# A Nanobody Against a Helical Face: A Study in Single Side Chains

## The target and its site

The target was a nucleotidyltransferase substrate binding protein from Burkholderiales; the sequence used may be only one domain of it. The binder was a nanobody, a single antibody domain that meets its target mainly through three loops, CDR1, CDR2 and CDR3. Every structure and every binding outcome described here was computed by a structure prediction model, and none was measured.

Target sequence: MTDRDRERLLQLCEVVEREVQQLRATDAYLFQRPFTAERVASLREDERGAESVDAFVARFGRLQDTLGDKLIPALLRWVGNAPGPMIDNLRLLEKWGWLQDAEGWLETRQLRNRLIHEYELDEDVLVDALNTAHQRVTLLISTAQRLVEETRRRLTPL

Starting nanobody sequence: QVQLQESGGGLVQAGSSLRLACAATGSLEDFNRLGWYRQAPGKQRGMVAIIASSGSTDYADSVKGRFTISRDNAKNTVYLQMNSLKPEDTATYYCHAREVEVDGDDLDPIDYWGQGTQVTVSS

Predicted starting complex, target first:
Amino acid sequence: MTDRDRERLLQLCEVVEREVQQLRATDAYLFQRPFTAERVASLREDERGAESVDAFVARFGRLQDTLGDKLIPALLRWVGNAPGPMIDNLRLLEKWGWLQDAEGWLETRQLRNRLIHEYELDEDVLVDALNTAHQRVTLLISTAQRLVEETRRRLTPL
Amino acid sequence: QVQLQESGGGLVQAGSSLRLACAATGSLEDFNRLGWYRQAPGKQRGMVAIIASSGSTDYADSVKGRFTISRDNAKNTVYLQMNSLKPEDTATYYCHAREVEVDGDDLDPIDYWGQGTQVTVSS
């Protein structure tokens, strides 16, 4: 393990911390009220509202991807585990108690990928997807914070 | 291009307080980390206080309990409240901001520095 590897982990922690703040702010703003079919339908005539939904979907997905594709593999390598396929990494962290619901993580990732590329989903499907993603925000943020904490603890000089 | 401008330095007696301000041309929310560093003549520039995007703060041991870092995102300004100043706090104080850009698998850290403001504490 090198000084370059240590610096990359510290930088990833800083990136995750900022992404957490961005998601938290967007989530709080956007979900002052839950989404309904009427609210989703109104987005066709509300460009700013539509942009806010796009920002939420993008920020949720960005945090999940940064954790799954960057921080988690780097942390596993740092602690002496070769990272594997994403589900195997998530299950290992769940076993260690650093993450909850590895399967639900992947289900949520698939849902938000559809939101990014298929914005014109049926209104009832879009309502359910948005409110489901919102219900997952607290768990995603707490997972991000736990992984940053575990990473920083292992990088603290004596 | 981001620019940082410090203000609030000066000559004060030991035991006095000063408040430094750093105005940024960009949004403070774009930075992963903000901070204050200082450099006395003949010494290396050292961390004084940092504030993460989470709001978490960290301080050099020599200033804990006396100095407080804070930020006002609406004014794009970072502050350093310095209480119970000592002669050993004499230095040029620099505002610092750090942004980490993500480009695929690459991380690109970018550091921004102010020009510095002089703080002189006489006994």

Residues are numbered sequentially along each chain, not by an antibody scheme. The site lay on target helices and mixed acidic residues (Glu7, Glu14, Glu17), basic ones (Arg8, Arg18, Lys70), glutamines (Gln11, Gln21, Gln22) and the nonpolar Leu12 and Val15. Each trial altered the current template, at first the starting nanobody. A variant predicted to bind better became the new template; otherwise the template stood.

## CDR3 and CDR1 on the helices

Trial 1 put aspartate in place of Glu101, in the binder's CDR3. The mutation was expected to weaken binding greatly, and the template stood. Glu101 had made no steady contact with the target, and the model did not place Asp101 reliably. Both side chains are acidic and differ only in length, so the contacts do not explain the loss.

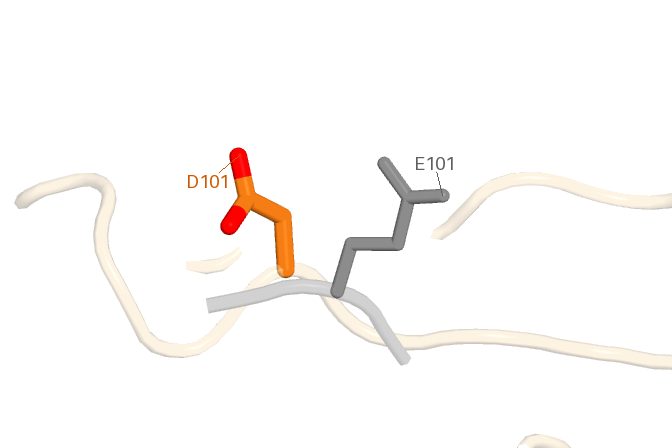
Aspartate (orange) in place of the binder's Glu101 (gray), with no target residue close enough to be drawn in blue. Each close-up shows one of several predicted models, with close polar atoms joined by dashes; the discussion ignores those that don't recur across predictions.

Trial 2 put glutamine in place of Asn32, in CDR1. The interface with the target after this mutation was plausibly far less stable, and the template stood. The Asn32 side chain had hydrogen-bonded to the backbone of target Glu14 and rested against target Arg18; no dependable position emerged for Gln32. Glutamine carries the same amide on a longer chain, so the extra length was perhaps what the site could not accommodate.

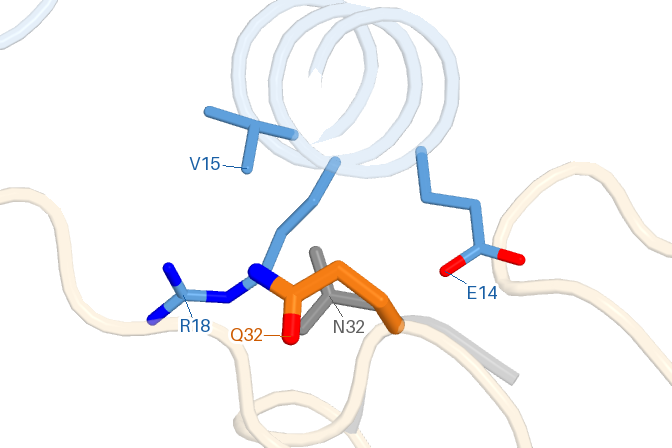
Glutamine in place of the binder's Asn32, near target residues Glu14, Val15 and Arg18.

Trial 3 put asparagine in place of Pro109, late in CDR3. Regarding the target, the variant was predicted to be a better binder than the template, and it became the new template. Pro109 had only packed against target Gln11, whereas Asn109 hydrogen-bonded to target Glu7 and Gln11. Elsewhere, binder Arg98 lost its salt bridge with target Glu14. The gain probably reflects a polar side chain suiting polar neighbors better than proline could.

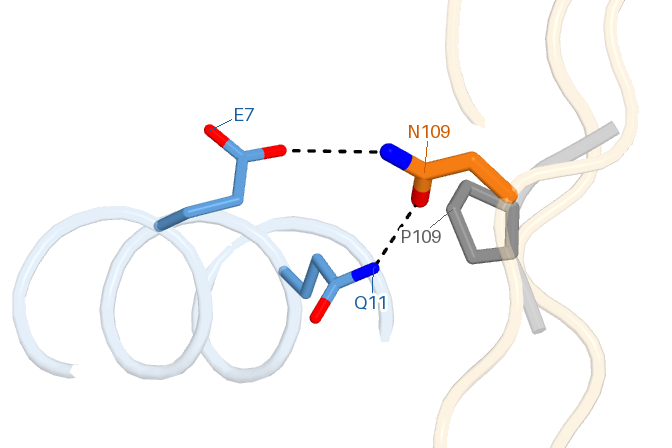
Asparagine in place of the binder's Pro109, near target residues Glu7 and Gln11.

## The loops beside Arg8, Leu12 and Arg18

Trial 4 combined valine in place of Glu29 (CDR1), alanine in place of Ser54 (CDR2) and tyrosine in place of Leu107 (CDR3). Together they were expected to weaken binding greatly, and the template stood. Glu29 had offered a backbone hydrogen bond to target Arg18, Ser54 had only grazed Gln21, and Leu107 had packed on Gln11 and Leu12. None of the replacements was confidently placed. Tyrosine is bulkier than leucine and may have fitted poorly, but the trial cannot separate the mutations.

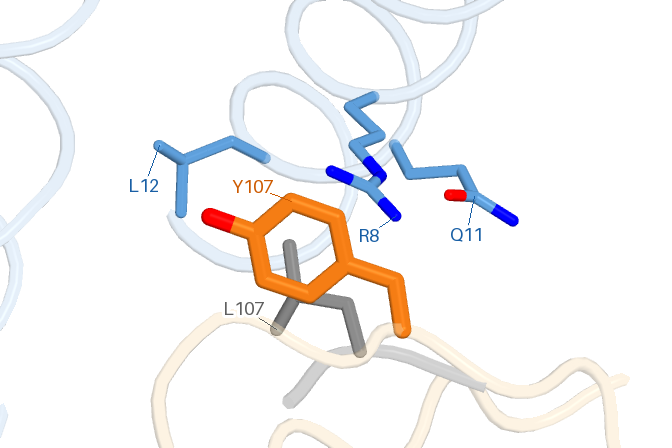
Tyrosine in place of the binder's Leu107, near target residues Arg8, Gln11 and Leu12.

Trial 5 put glutamate in place of Asp105, in CDR3. The interface with the target after this mutation was plausibly about as stable as before, and the template stood. Asp105 had reached target Arg8 through a backbone hydrogen bond; Glu105 made a salt bridge with the same arginine. One favorable interaction seems to have stood in for the other.

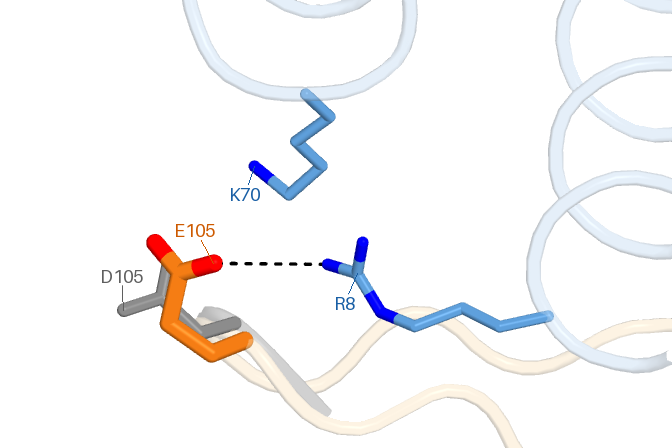
Glutamate in place of the binder's Asp105, near target residues Arg8 and Lys70.

## CDR2 over Glu17, Arg18 and Gln21

Trial 6 combined phenylalanine in place of Ala52 and valine in place of Ser53, both in CDR2, with isoleucine in place of Val100 in CDR3. Regarding the target, the variant was predicted to be a better binder than the template, and all three mutations were carried forward. Ala52 had only brushed target Glu17, while Phe52 packed on Glu14. Ser53 had packed on Arg18; Val53 covered Glu17, Arg18 and Gln21. Ile100 kept its predecessor's contacts with Gln11 and Val15 and added Glu14. Asn109 lost its hydrogen bond to Glu7 but kept the one to Gln11. Larger nonpolar surfaces probably helped, though the credit is shared.

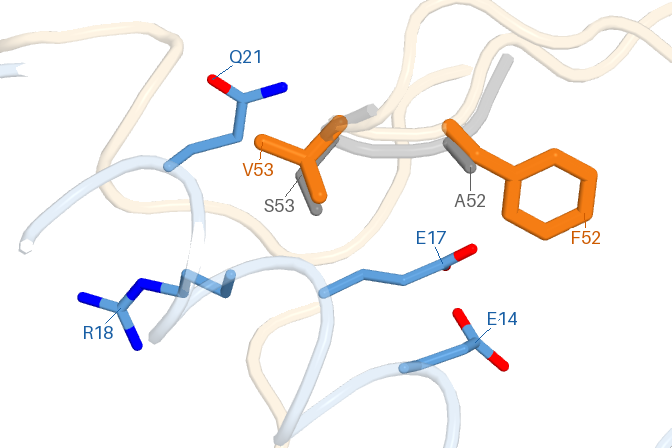
Valine in place of the binder's Ser53 and phenylalanine in place of Ala52, near target residues Glu14, Glu17, Arg18 and Gln21.

Trial 7 combined leucine in place of Val53, methionine in place of Ile100 and leucine in place of Val102, the last two in CDR3. Together they were expected to weaken binding greatly, and the template stood. Val53 and Ile100 had made the contacts just described, and Val102 had packed on target Val15. The model settled on no trustworthy arrangement for the new side chains. All of them are nonpolar, so polarity does not account for the loss, and the trial does not show which mutation mattered.

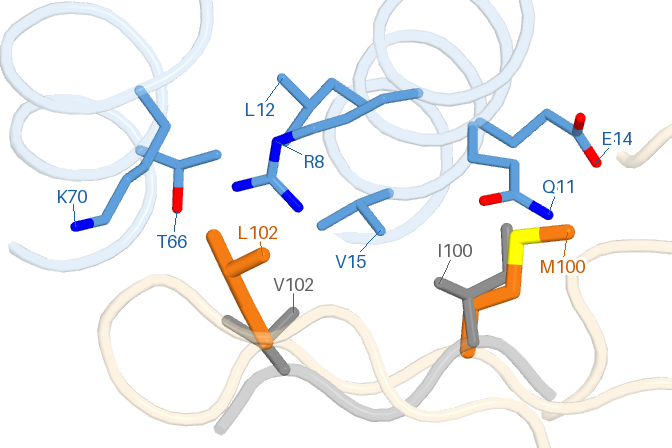
Methionine in place of the binder's Ile100 and leucine in place of Val102, near target residues including Gln11, Glu14, Val15 and Lys70.

Trial 8 put leucine in place of Val53 alone. The interface with the target after this mutation was plausibly about as stable as before, and the template stood. Leu53 kept its packing on target Arg18 but not on Glu17 or Gln21. In apparent compensation, binder Phe52 packed on target Arg152 and Ser54 hydrogen-bonded to Glu17. This mutation by itself therefore does not account for the loss in trial 7.

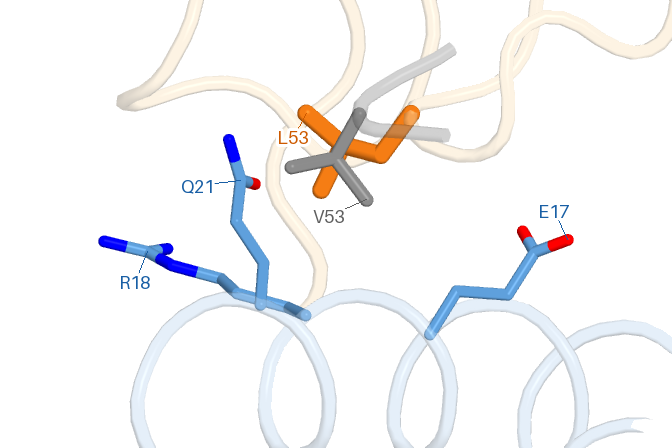
Leucine in place of the binder's Val53, near target residues Glu17, Arg18 and Gln21.

Trial 9 combined leucine in place of Val53 with threonine in place of Asp105 and valine in place of Leu107, both in CDR3. Regarding the target, the variant was predicted to be a far worse binder than the template, which stood. The backbone hydrogen bond from Asp105 to target Arg8 and the packing of Leu107 on Gln11 and Leu12 were no longer reliably seen. Since leucine at 53 was tolerated alone, suspicion falls on the other two mutations, or on the combination. Valine's smaller nonpolar surface may have contributed.

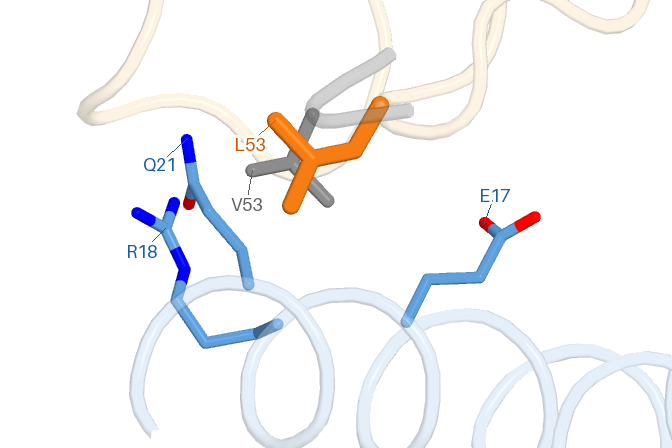
Leucine in place of the binder's Val53, shown with target residues Glu17, Arg18 and Gln21.

## Phe31, Arg98 and their neighbors

Trial 10 combined isoleucine in place of Phe31 (CDR1), serine in place of Val53 (CDR2) and glutamate in place of Arg98 (CDR3). Together they were expected to weaken binding greatly, and the template stood. Phe31 had only skimmed target Arg18, Val53 had packed on Glu17, Arg18 and Gln21, and Arg98 had no steady contact. The altered residues could not be placed with confidence. Serine offers less nonpolar surface than valine, a possible contributor, but the mutations were not separated.

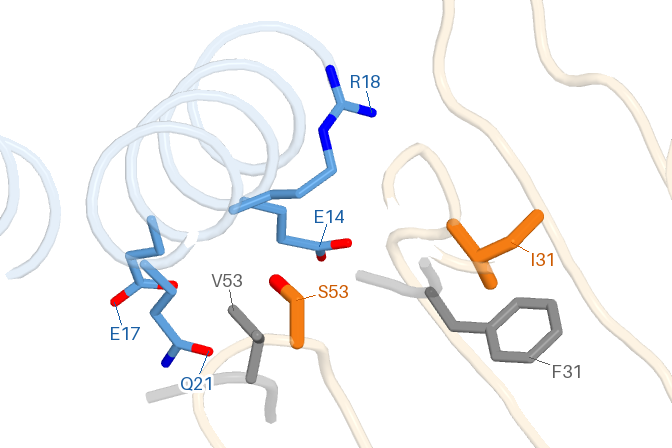
Serine in place of the binder's Val53 and isoleucine in place of Phe31, near target residues Glu14, Glu17, Arg18 and Gln21.

Trial 11 combined aspartate in place of Glu99, serine in place of Gly104 and glycine in place of Asn109, all in CDR3. The interface with the target after these mutations was plausibly far less stable, and the template stood. Glu99 had not steadily touched the target, Gly104 had lightly met Lys70, and Asn109 had hydrogen-bonded to Gln11. No firm position was found for any replacement. Glycine has no side chain to replace asparagine's hydrogen bond, which may be part of the cause.

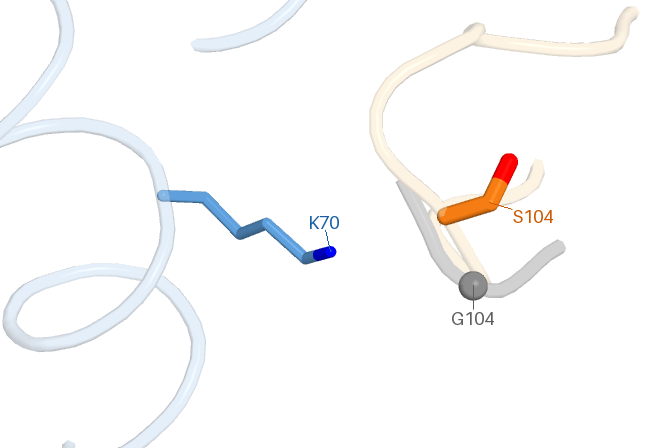
Serine in place of the binder's Gly104, near target residue Lys70.

Trial 12 combined isoleucine in place of Phe31, isoleucine in place of Val53 and valine in place of Arg98. Regarding the target, the variant was predicted to be about as good a binder as the template, which stood. Ile31 still skimmed target Arg18, Ile53 held all of valine's contacts, and position 98 remained without a steady one. New hydrogen bonds ran from the Glu29 backbone and from Asp30 to target Gln22, and from Asn32 to Arg18. Valine and isoleucine are similar nonpolar side chains, which probably explains the unchanged packing at 53.

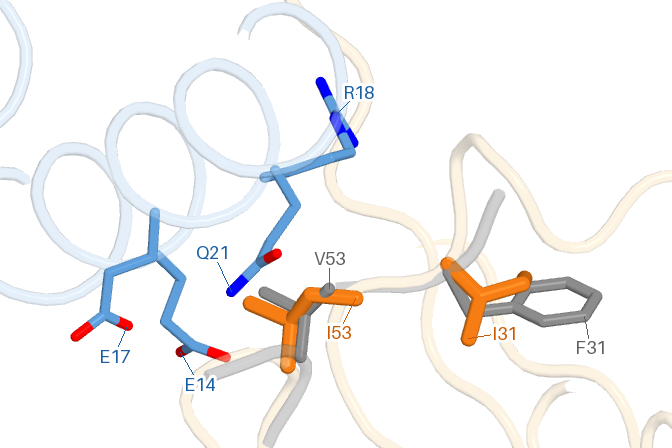
Isoleucine in place of the binder's Val53 and of Phe31, near target residues Glu14, Glu17, Arg18 and Gln21.

## Asn32, Ser54 and Leu107

Trial 13 put lysine in place of Asn32. The mutation was expected to weaken binding greatly, and the template stood. Asn32 had bonded to the backbone of target Glu14 and packed on Arg18, while Lys32 had no dependable position. Lysine is longer and brings a positive charge toward a positively charged arginine, a plausible reason for the loss.

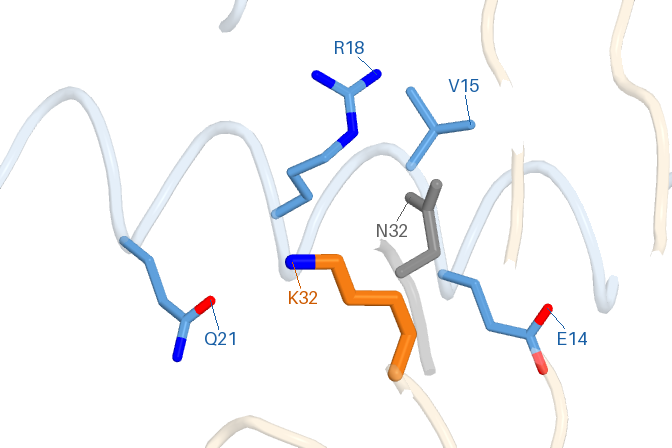
Lysine in place of the binder's Asn32, near target residues Glu14, Val15, Arg18 and Gln21.

Trial 14 put histidine in place of Ser54, in CDR2. The interface with the target after this mutation was plausibly far less stable, and the template stood. Yet Ser54 had only grazed target Glu17, whereas His54 packed on it and hydrogen-bonded to its backbone. Binder Arg33 also packed on Glu14, and Leu107 on Arg8. These added contacts do not explain the result; they show that a fuller contact picture need not mean a better prediction.

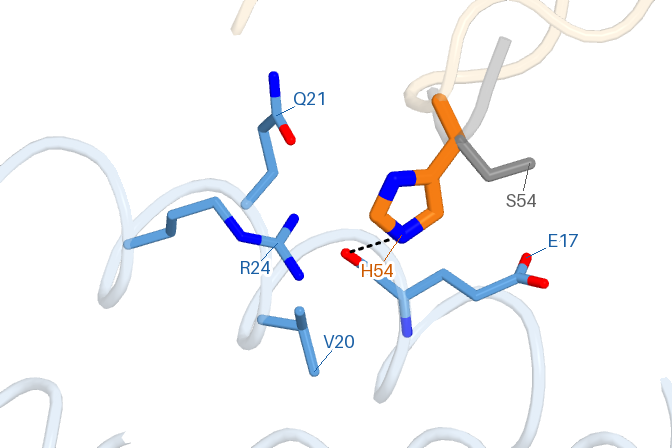
Histidine in place of the binder's Ser54, near target residues Glu17, Val20, Gln21 and Arg24.

Trial 15 put histidine in place of Leu107. Regarding the target, the variant was predicted to be a far worse binder than the template, which stood. Leu107 had packed on target Gln11 and Leu12; the model gave no reliable placement for His107. Histidine is more polar than leucine and probably a poorer partner for Leu12.

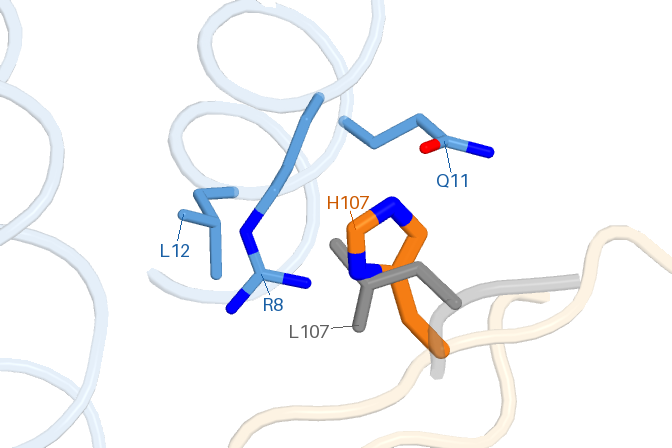
Histidine in place of the binder's Leu107, laid onto the template's pose, near target residues Arg8, Gln11 and Leu12.

## CDR1 beside Arg18 and Gln22

Trial 16 put isoleucine in place of Phe31 alone. The mutation was expected to improve binding, and the variant became the new template. Ile31, like Phe31, did little more than skim target Arg18. The recorded change lay nearby, where the Glu29 backbone gained a hydrogen bond to Gln22. That bond may have helped, but the direct contacts of residue 31 do not explain the gain.

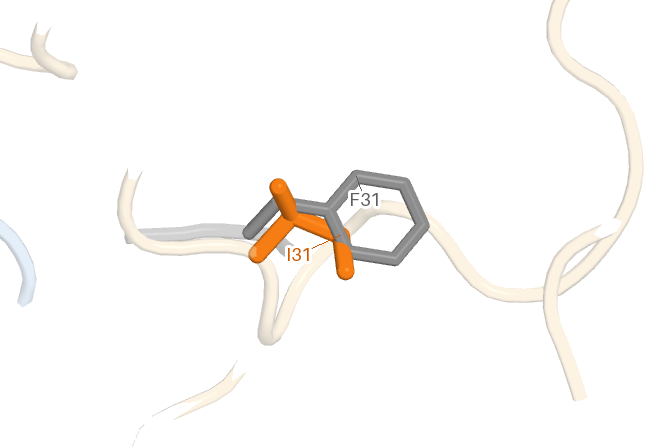
Isoleucine in place of the binder's Phe31, with no target residue close enough to be drawn.

Trial 17 put tryptophan in place of Asn32. The interface with the target after this mutation was plausibly far less stable, and the template stood. Asn32 had still bonded to the Glu14 backbone and packed on Arg18, but Trp32 found no convincing position. Tryptophan is much larger than asparagine and was probably too bulky here.

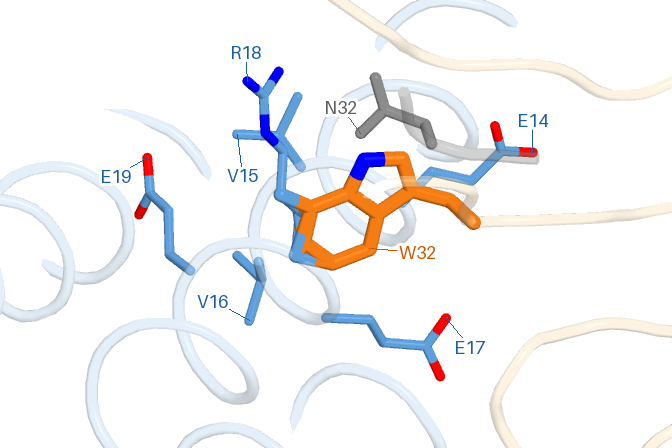
Tryptophan in place of the binder's Asn32, near target residues including Glu14, Val15, Glu17 and Arg18.

Trial 18 combined asparagine in place of Asp30 (CDR1), lysine in place of Phe52 (CDR2) and leucine in place of Arg98 (CDR3). Regarding the target, the variant was predicted to be a far worse binder than the template, which stood. Asn30 gained a backbone hydrogen bond to target Arg18, and Lys52 packed on Glu14 and formed a salt bridge with it. Leu98, like Arg98, had no steady contact. Gly104 and Asp105 newly engaged Lys70, and Leu107 packed on Arg8. The contacts look richer, so they do not explain the loss.

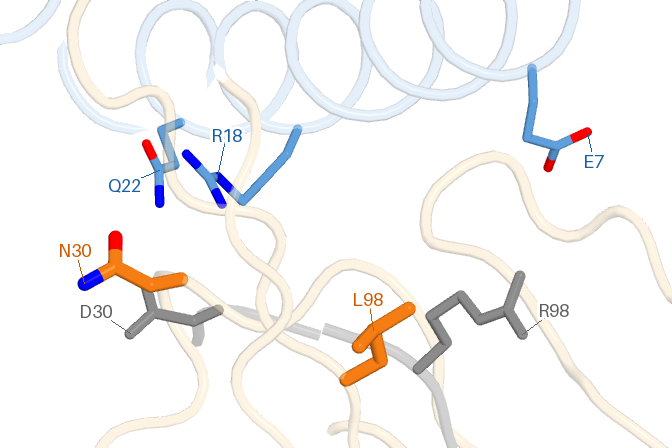
Asparagine in place of the binder's Asp30 and leucine in place of Arg98, near target residues Glu7, Arg18 and Gln22.

## The assembled interface

The best design overall was the variant from trial 16, which carried Ile31, Phe52, Val53, Ile100 and Asn109. It was predicted to bind far better than the starting nanobody, with moderate confidence in its modelled interface.

Final nanobody sequence: QVQLQESGGGLVQAGSSLRLACAATGSLEDINRLGWYRQAPGKQRGMVAIIFVSGSTDYADSVKGRFTISRDNAKNTVYLQMNSLKPEDTATYYCHAREIEVDGDDLDNIDYWGQGTQVTVSS

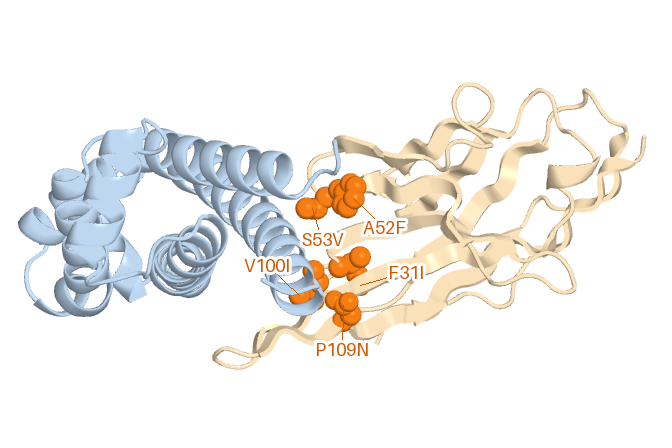
The whole final complex, with the target pale blue, the binder pale orange and the side chains that differ from the start as orange spheres.

## What this target wants from a binder

In CDR1, the predictions favor keeping Asn32, whose compact amide side chain meets the Glu14 backbone and Arg18. Longer, charged and bulky replacements were each predicted to be far worse on their own. Isoleucine was favored over phenylalanine at 31. Arg33, which forms a salt bridge with Glu14, was never varied and seems sensible to keep.

In CDR2, position 53 favors a medium-sized nonpolar side chain against Glu17, Arg18 and Gln21: leucine alone matched valine, and isoleucine did so in company. Phe52 arrived in an improved group and its lysine replacement sat in a failed one, so the preference there is only suggestive. Ser54 is best left alone, since histidine was predicted to be far worse despite its added contacts.

In CDR3, Leu107 favors staying leucine beside Gln11 and Leu12; histidine failed alone, tyrosine and valine only in groups. Asn109 was favored over proline, supplying a hydrogen bond to Gln11. Position 105 accepted either acidic residue near Arg8. Ile100 and Val102 provide nonpolar packing around Val15, but their replacements were tested only together with others. Glu101 also merits caution: even aspartate was predicted to be far worse, for no visible reason.

Overall, the predictions favor modest nonpolar side chains over the helices, with well-placed polar groups for Glu14, Gln11 and Arg8. They advise against enlarging Asn32, and against judging a mutation only by the contacts it appears to add.